# Minibinder designs against integration host factor subunit beta

Target, integration host factor subunit beta: MNRSDLAEKIANWRAHLPVQLVDDAVRDIIEQIALAMESNDRVEIRGFGSFSLNYRAPRKARNPRTGGNVEVKHKYIPHFKPGKELRERVNNAAKA

Starting binder: SKELRRLLKKARKAKSKKVRKRTIAQILKILADANPEYPREIFKVIMRELTKEFVRLQTPGEEAEAEIDDELAELDEKFDAMWAALEAGLDPDQ

Predicted complex (target, then binder):
């Protein structure tokens, strides 16, 4: 599911929110989290969890376009850690 | 939708990190409360978009797109496993 598909689903389910409004909201969330993580800050979102950058060690991979071997350089990759409230919410919803 | 519009304007104008984080959490709550399934889809989309952005920041040019495909495939696998652990009441950090 991509961002625009998500926006349509949410808009149709809850109070018939305008699709563009939901799309703007999702985009703004992403931009604000990204800005915070670019300053190497851990982003804690109350009720949900935290976003941070995790180090990724170098590895070898095959370039699917050329078929040649490449070494993927080290980099920082986003990571999400769910908080207690979200964990309980998800577990409770699964039991229904 | 008036509350969501207000929060979006507040987030865009916020000067402090604390206000932005609180406003983002309020927006997330509105979106996630629409349906029990939507926390999964919302966070997966957020994580996919963040992953693409950070790969592009760190990887120049055409190489970024091939690397994005690899990173998204790994993210999708790890995210789905994490979410299944949450549904089962297990610690996702194992």
């Amino acid at each position: 599911m991509n961002r625009s598909d998500l926006a349509e689903k949410i808009a149709n389910w809850r109070a018939h929110l305008p699709v563009q409004l939901v799309d703007d909201a999702v985009r703004d969330i992403i931009e604000q989290i990204a800005l915070a993580m670019e300053s190497n800050d851990r982003v804690e979102i109350r009720g949900f969890g935290s976003f941070s950058l995790n180090y990724r060690a170098p590895r070898k991979a095959r370039n699917p376009r050329t078929g040649g071997n490449v070494e993927v350089k080290h980099k920082y990759i986003p990571h999400f850690k769910p908080g207690k409230e979200l964990r309980e919410r998800v577990n409770n919803a699964a039991k229904a | 939708s008036k509350e969501l519009r207000r929060l979006l304007k507040k987030a865009r104008k916020a000067k402090s990190k604390k206000v932005r984080k609180r406003t983002i959490a309020q927006i997330l709550k509105i979106l996630a409360d629409a349906n029990p399934e939507y926390p999964r889809e919302i966070f997966k989309v957020i994580m996919r978009e963040l992953t693409k952005e950070f790969v592009r920041l760190q990887t120049p040019g055409e190489e970024a797109e091939a690397e994005i495909d690899d990173e998204l495939a790994e993210l999708d696998e790890k995210f789905d496993a994490m979410w299944a652990a949450l549904e089962a009441g297990l610690d996702p950090d194992q």

All structures and outcomes here are computed predictions rather than measurements, and real binding may differ.

## Design 1

Q: What does L50M/E62K do to the starting design?

A: The rank holds, so the start remains the working design. In binder helix 3, Met50 keeps leucine's contacts with target Ile33, Phe51 and Pro78 and trades Ala34 for Met37. Binder position 62 has no stable contact with either charge.

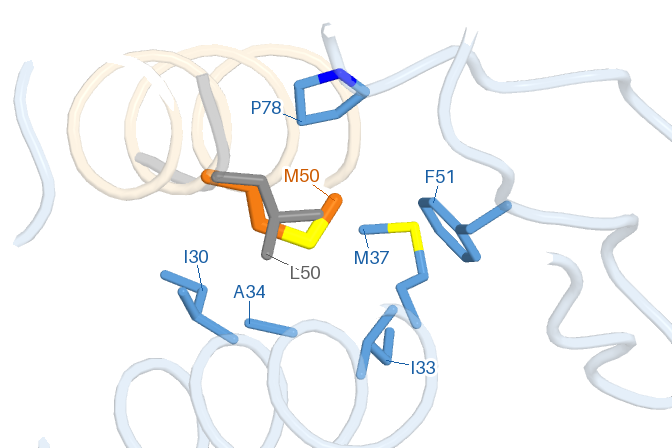
L50M among target Ile33, Met37, Phe51 and Pro78, with the old side chain gray, the new one orange and target residues blue. Only one of the repeated predictions is pictured each time, with dashes for its possible hydrogen bonds; a bond that most other predictions lack is treated as absent in the text.

## Design 2

Q: How does K21D, in binder helix 2, fare?

A: It ranks higher and becomes the working design. Lys21 only grazes target Glu44 and Ile45, whereas Asp21 rests against Val43 and Glu44 and hydrogen-bonds to the Glu44 backbone. The shorter side chain probably fits this strand better.

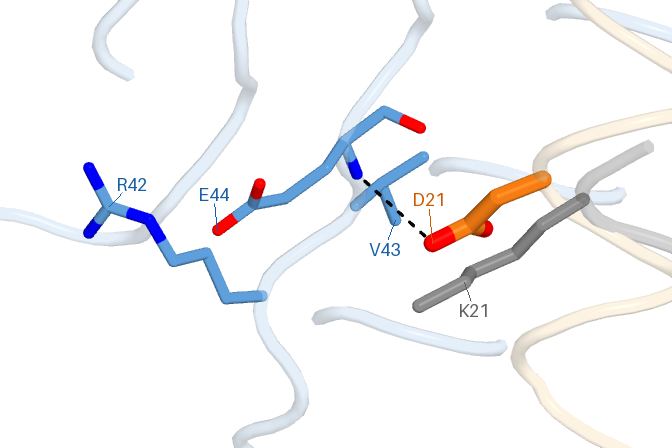
K21D beside target Arg42, Val43 and Glu44.

## Design 3

Q: What follows from L8W/G89T?

A: The pair is inferior by the score and is dropped. In binder helix 1, Trp8 keeps target Asp24 and Asp28 but loses Ala25, perhaps through bulk. Binder loop residue Thr89 meets target Asn91, which glycine only brushes. Either swap could be responsible.

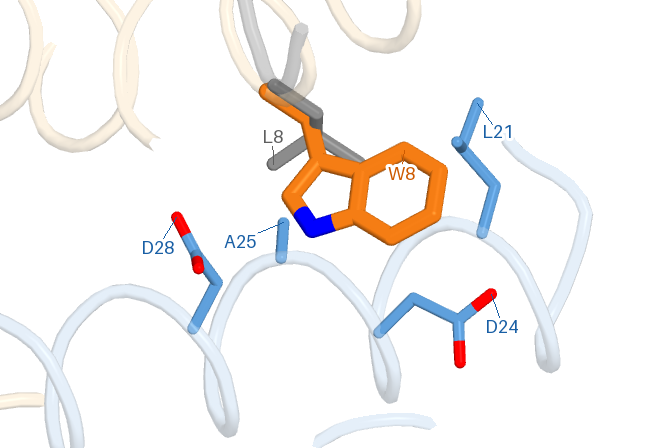
L8W beside target Leu21, Asp24, Ala25 and Asp28.

## Design 4

Q: What happens when E41R/E71R reverses two charges?

A: The rank is similar, and neither swap is kept. Binder Arg41 still touches target Met1 but loses the salt bridge to Lys9. Binder Arg71 gives up bridges to target Arg56 and Lys75 and puts like charge near Arg56. The contacts do not explain this tolerance.

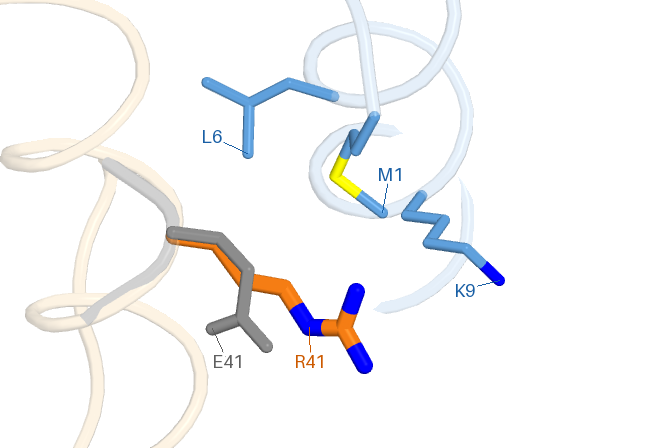
E41R near target Met1, Leu6 and Lys9.

## Design 5

Q: How does I27F/M82L compare?

A: It ranks lower and is set aside. Binder Phe27 keeps target Ile29 and adds Ala25, while binder Leu4 loses Ala25. In binder helix 4, Leu82 holds target Pro82 but lacks methionine's contact with Phe80. Crowding at 27 or shorter reach at 82 might account for the drop.

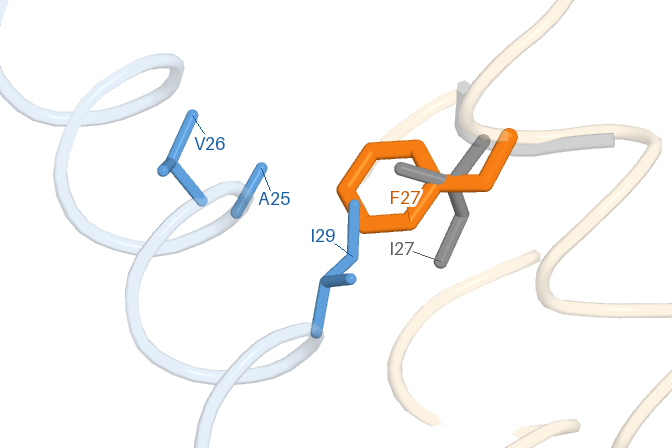
I27F beside target Ala25, Val26 and Ile29.

## Design 6

Q: Where does I24L/E87V place?

A: About level, leaving the working design unchanged. Binder Leu24 retains target Ile29 and Ile45 and adds Gln32. Binder Val87 loses target Ala94 but keeps Val90 and the hydrogen bond to Asn91, which uses the binder's backbone and so need not depend on glutamate.

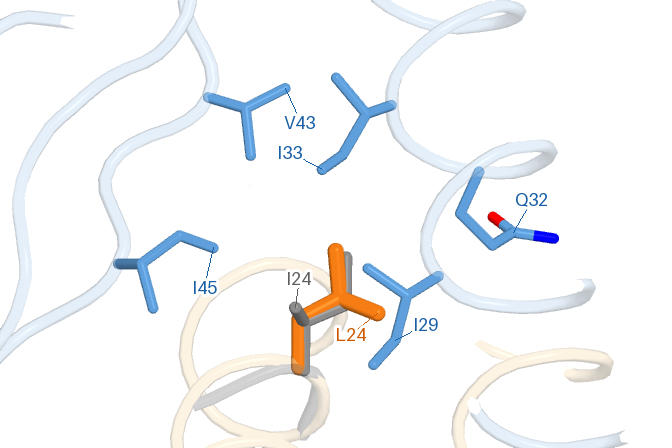
I24L among target Ile29, Gln32 and Ile45.

## Design 7

Q: What is the effect of Y38D/G89D?

A: The design ranks lower and is discarded. Neither Tyr38 nor Asp38 of the binder has a lasting target contact here. Binder Asp89 gains a salt bridge to target Arg87, while contacts with target Trp13, Arg59 and Val90 are lost elsewhere. The local contacts offer no clear cause.

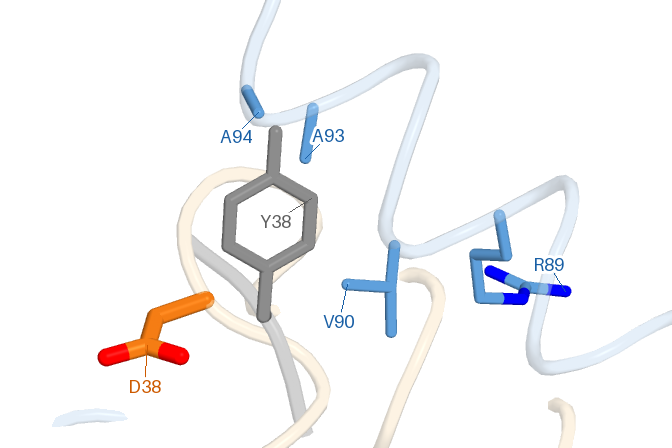
Y38D with target Arg89, Val90, Ala93 and Ala94.

## Design 8

Q: What does L8V do on its own?

A: The rank hardly moves, and Leu8 stays. Binder Val8 lets go of target Asp24 but holds Ala25 and Asp28, suggesting that a smaller aliphatic side chain suffices on this helix.

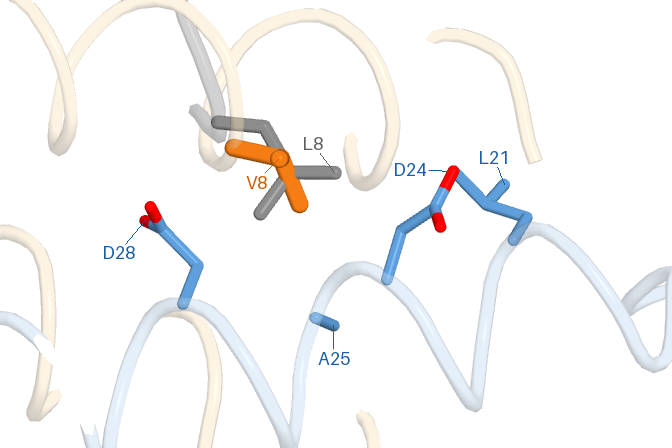
L8V beside target Asp24, Ala25 and Asp28.

## Design 9

Q: How does W83E, in binder helix 4, fare?

A: It is far inferior by the score, so Trp83 stays. Tryptophan lies against target Leu86 and Val90, whereas glutamate finds no stable partner. Distant salt bridges to target Lys9 and Lys75 also disappear. A smaller, charged side chain probably cannot cover this hydrophobic patch.

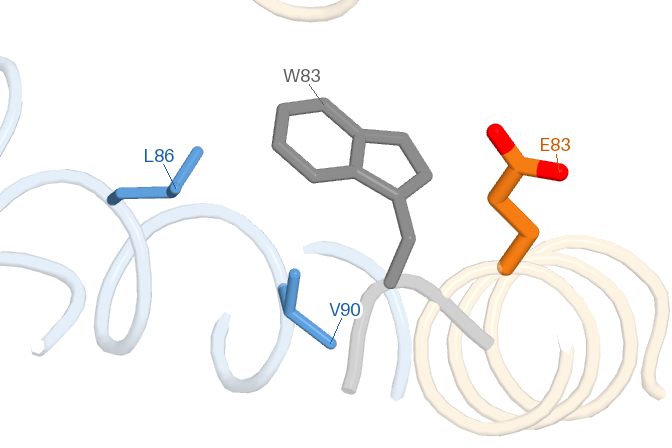
W83E beside target Leu86 and Val90.

## Design 10

Q: What comes of F43M/D70N?

A: It roughly ties with the working design and is not adopted. Binder Met43 keeps target Phe51 and Phe80 but loses Phe48, so a flexible hydrophobe seems adequate in this aromatic cluster. Binder Asn70, like aspartate, only skims target Arg62 and Pro64.

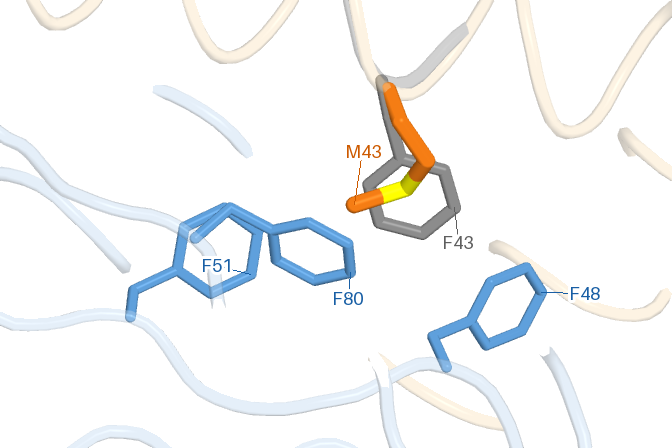
F43M among target Phe48, Phe51 and Phe80.

## Design 11

Q: How does N35H/L86T compare?

A: It is comparable by the score, and neither swap is kept. Binder His35 lies against target Trp13, as asparagine does. Binder Thr86 retains target Arg87 and Val90 but releases Pro82, which binder Pro92 picks up, possibly compensating.

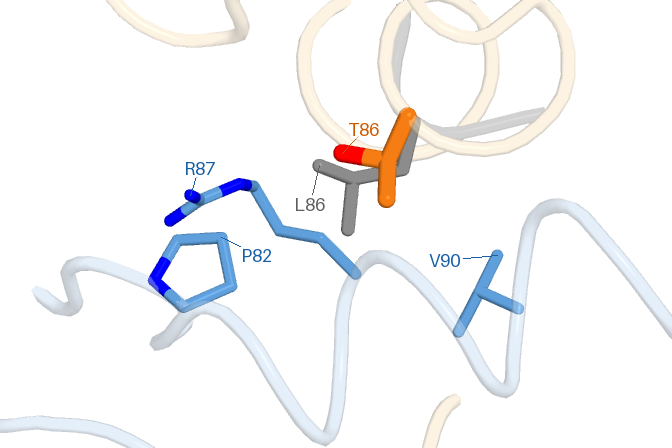
L86T beside target Pro82, Arg87 and Val90.

## Design 12

Q: What happens when D21N removes a charge?

A: The rank is much the same, and Asp21 stays. Binder Asn21 preserves the hydrogen bond to the target's Glu44 backbone, while its packing shifts from Val43 and Glu44 to Ile45. Short, polar character therefore seems more important than negative charge.

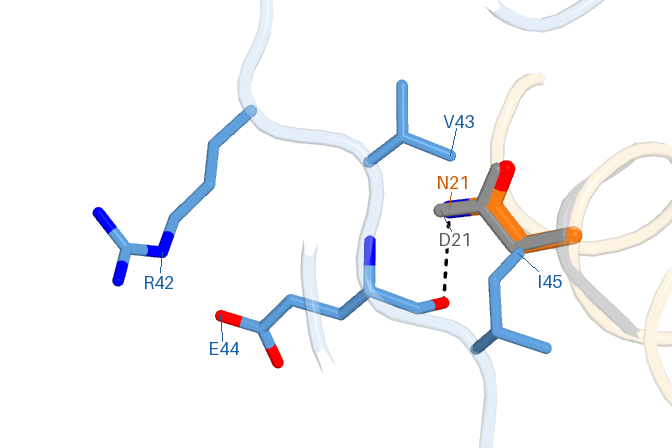
D21N beside target Val43, Glu44 and Ile45.

## Design 13

Q: Where does A11L/D70V place?

A: It is superior by the score, and both swaps join the working design. Binder Ala11 scarcely reaches target Gln32, but Leu11 meets Asp28, Ile29 and Gln32. Binder Val70 replaces aspartate's glancing contacts with packing against Ala61, Val70 and Val72 on the target's strands. Added nonpolar contact plausibly helps, though neither swap is tested alone.

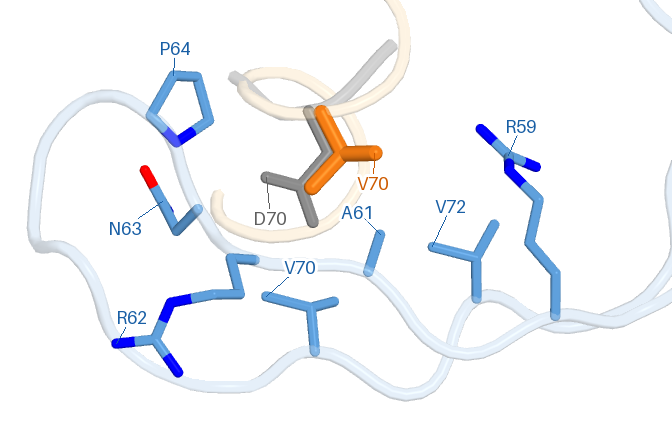
D70V near target Ala61, Pro64, Val70 and Val72.

## Design 14

Q: What is the effect of F43M/L57Q?

A: There is little change in rank, and the working design stands. Binder Met43 again loses target Phe48 while keeping Phe51 and Phe80. Binder Gln57 hydrogen-bonds to target Glu38, which leucine merely leans on, with no evident net benefit.

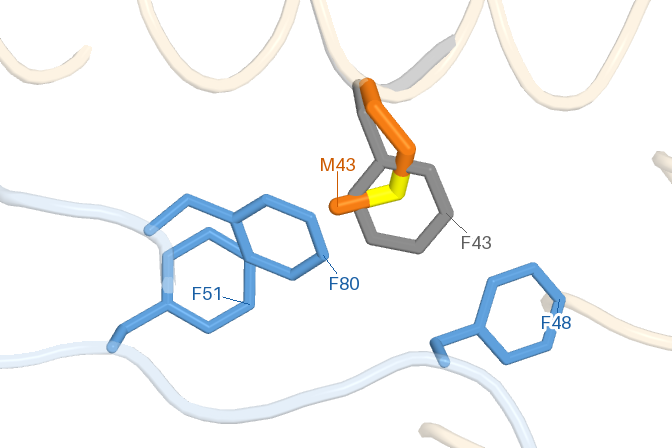
F43M with target Phe48, Phe51 and Phe80.

## Design 15

Q: What follows from K29N/P39E?

A: This pair ranks higher and is carried forward. Binder Asn29 settles against target Phe48, which lysine hardly reaches. In binder helix 3, Pro39 only brushes target Leu86 and Arg89, whereas Glu39 contacts Phe48 and Leu86 and forms a salt bridge with Arg89. Glutamate's nonpolar stem and charged tip may suit this mixed surface, but either swap could supply the gain.

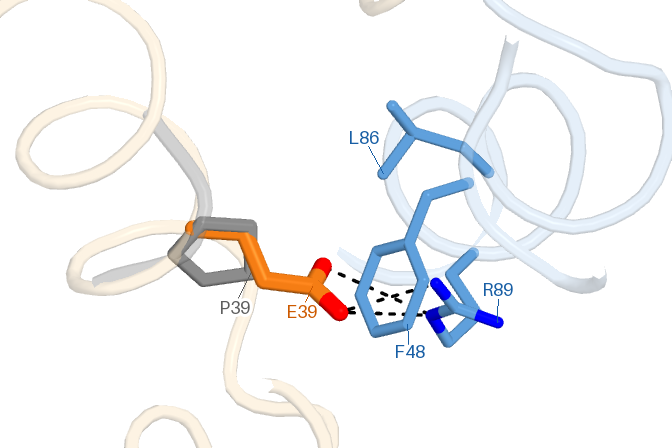
P39E beside target Phe48, Leu86 and Arg89.

## Design 16

Q: How does L8I/F54L fare?

A: It ranks about equally and is not kept. Binder Ile8 holds target Ala25 and exchanges Asp24 for Leu21. Binder Leu54 retains target Met37 and Pro78 but loses Ala34, Glu38 and Leu53. The remaining hydrophobic contacts may be enough.

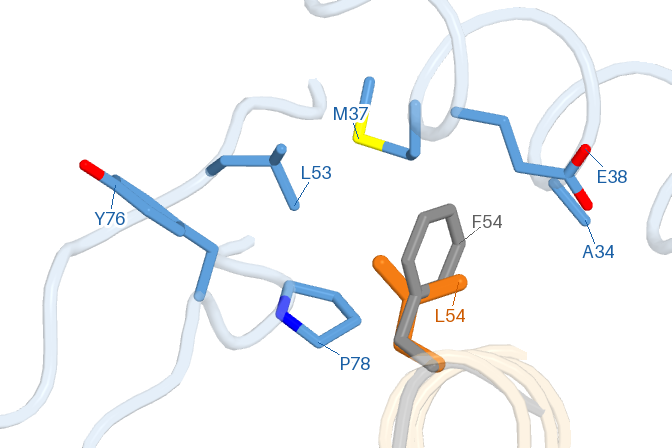
F54L among target Ala34, Met37, Glu38, Leu53 and Pro78.

## What the predictions favor

The best design overall carries A11L/K21D/K29N/P39E/D70V. It ranks far higher than the start, and its interface is predicted with confidence.

Final binder: SKELRRLLKKLRKAKSKKVRDRTIAQILNILADANPEYEREIFKVIMRELTKEFVRLQTPGEEAEAEIDVELAELDEKFDAMWAALEAGLDPDQ

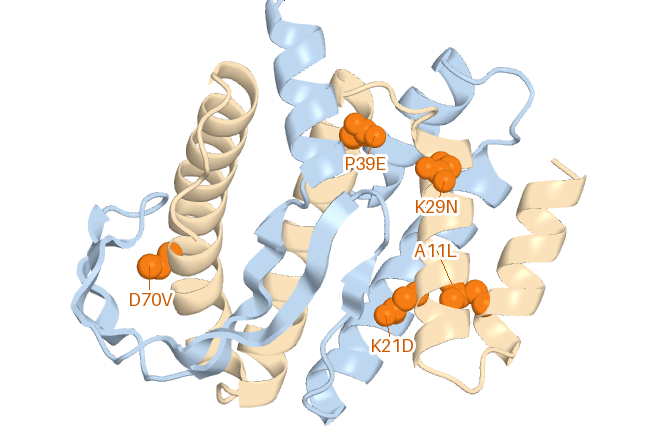
The final complex, with the target pale blue, the binder pale orange and side chains that differ from the start as orange spheres.

The predictions favor broad hydrophobic coverage. Binder Phe43, Ile46, Met47, Leu50 and Phe54 cover a target surface that includes Met37, Phe51, Pro78 and Phe80, while binder Ile24, Ile27 and Leu28 gather around target Ile29. Other nonpolar side chains are tolerated at binder positions 8, 24, 43, 50 and 54. The clearest single preference is for binder Trp83 over glutamate against target Leu86 and Val90.

Around this core, the predictions favor a short hydrogen-bonding side chain, Asp or Asn, at binder position 21, facing the target's Glu44 backbone. They also favor two binder pairs: aliphatic Leu11 with Val70, and polar Asn29 with acidic Glu39, the latter near target Arg89.

They argue against acid at binder position 83 and against L8W/G89T, I27F/M82L and Y38D/G89D, where individual effects remain unresolved. Both designs that replace binder Gly89 rank lower, so keeping it is the cautious choice. Salt bridges alone are a poor guide to predicted binding, since losing those at binder positions 41 and 71 leaves the rank about the same.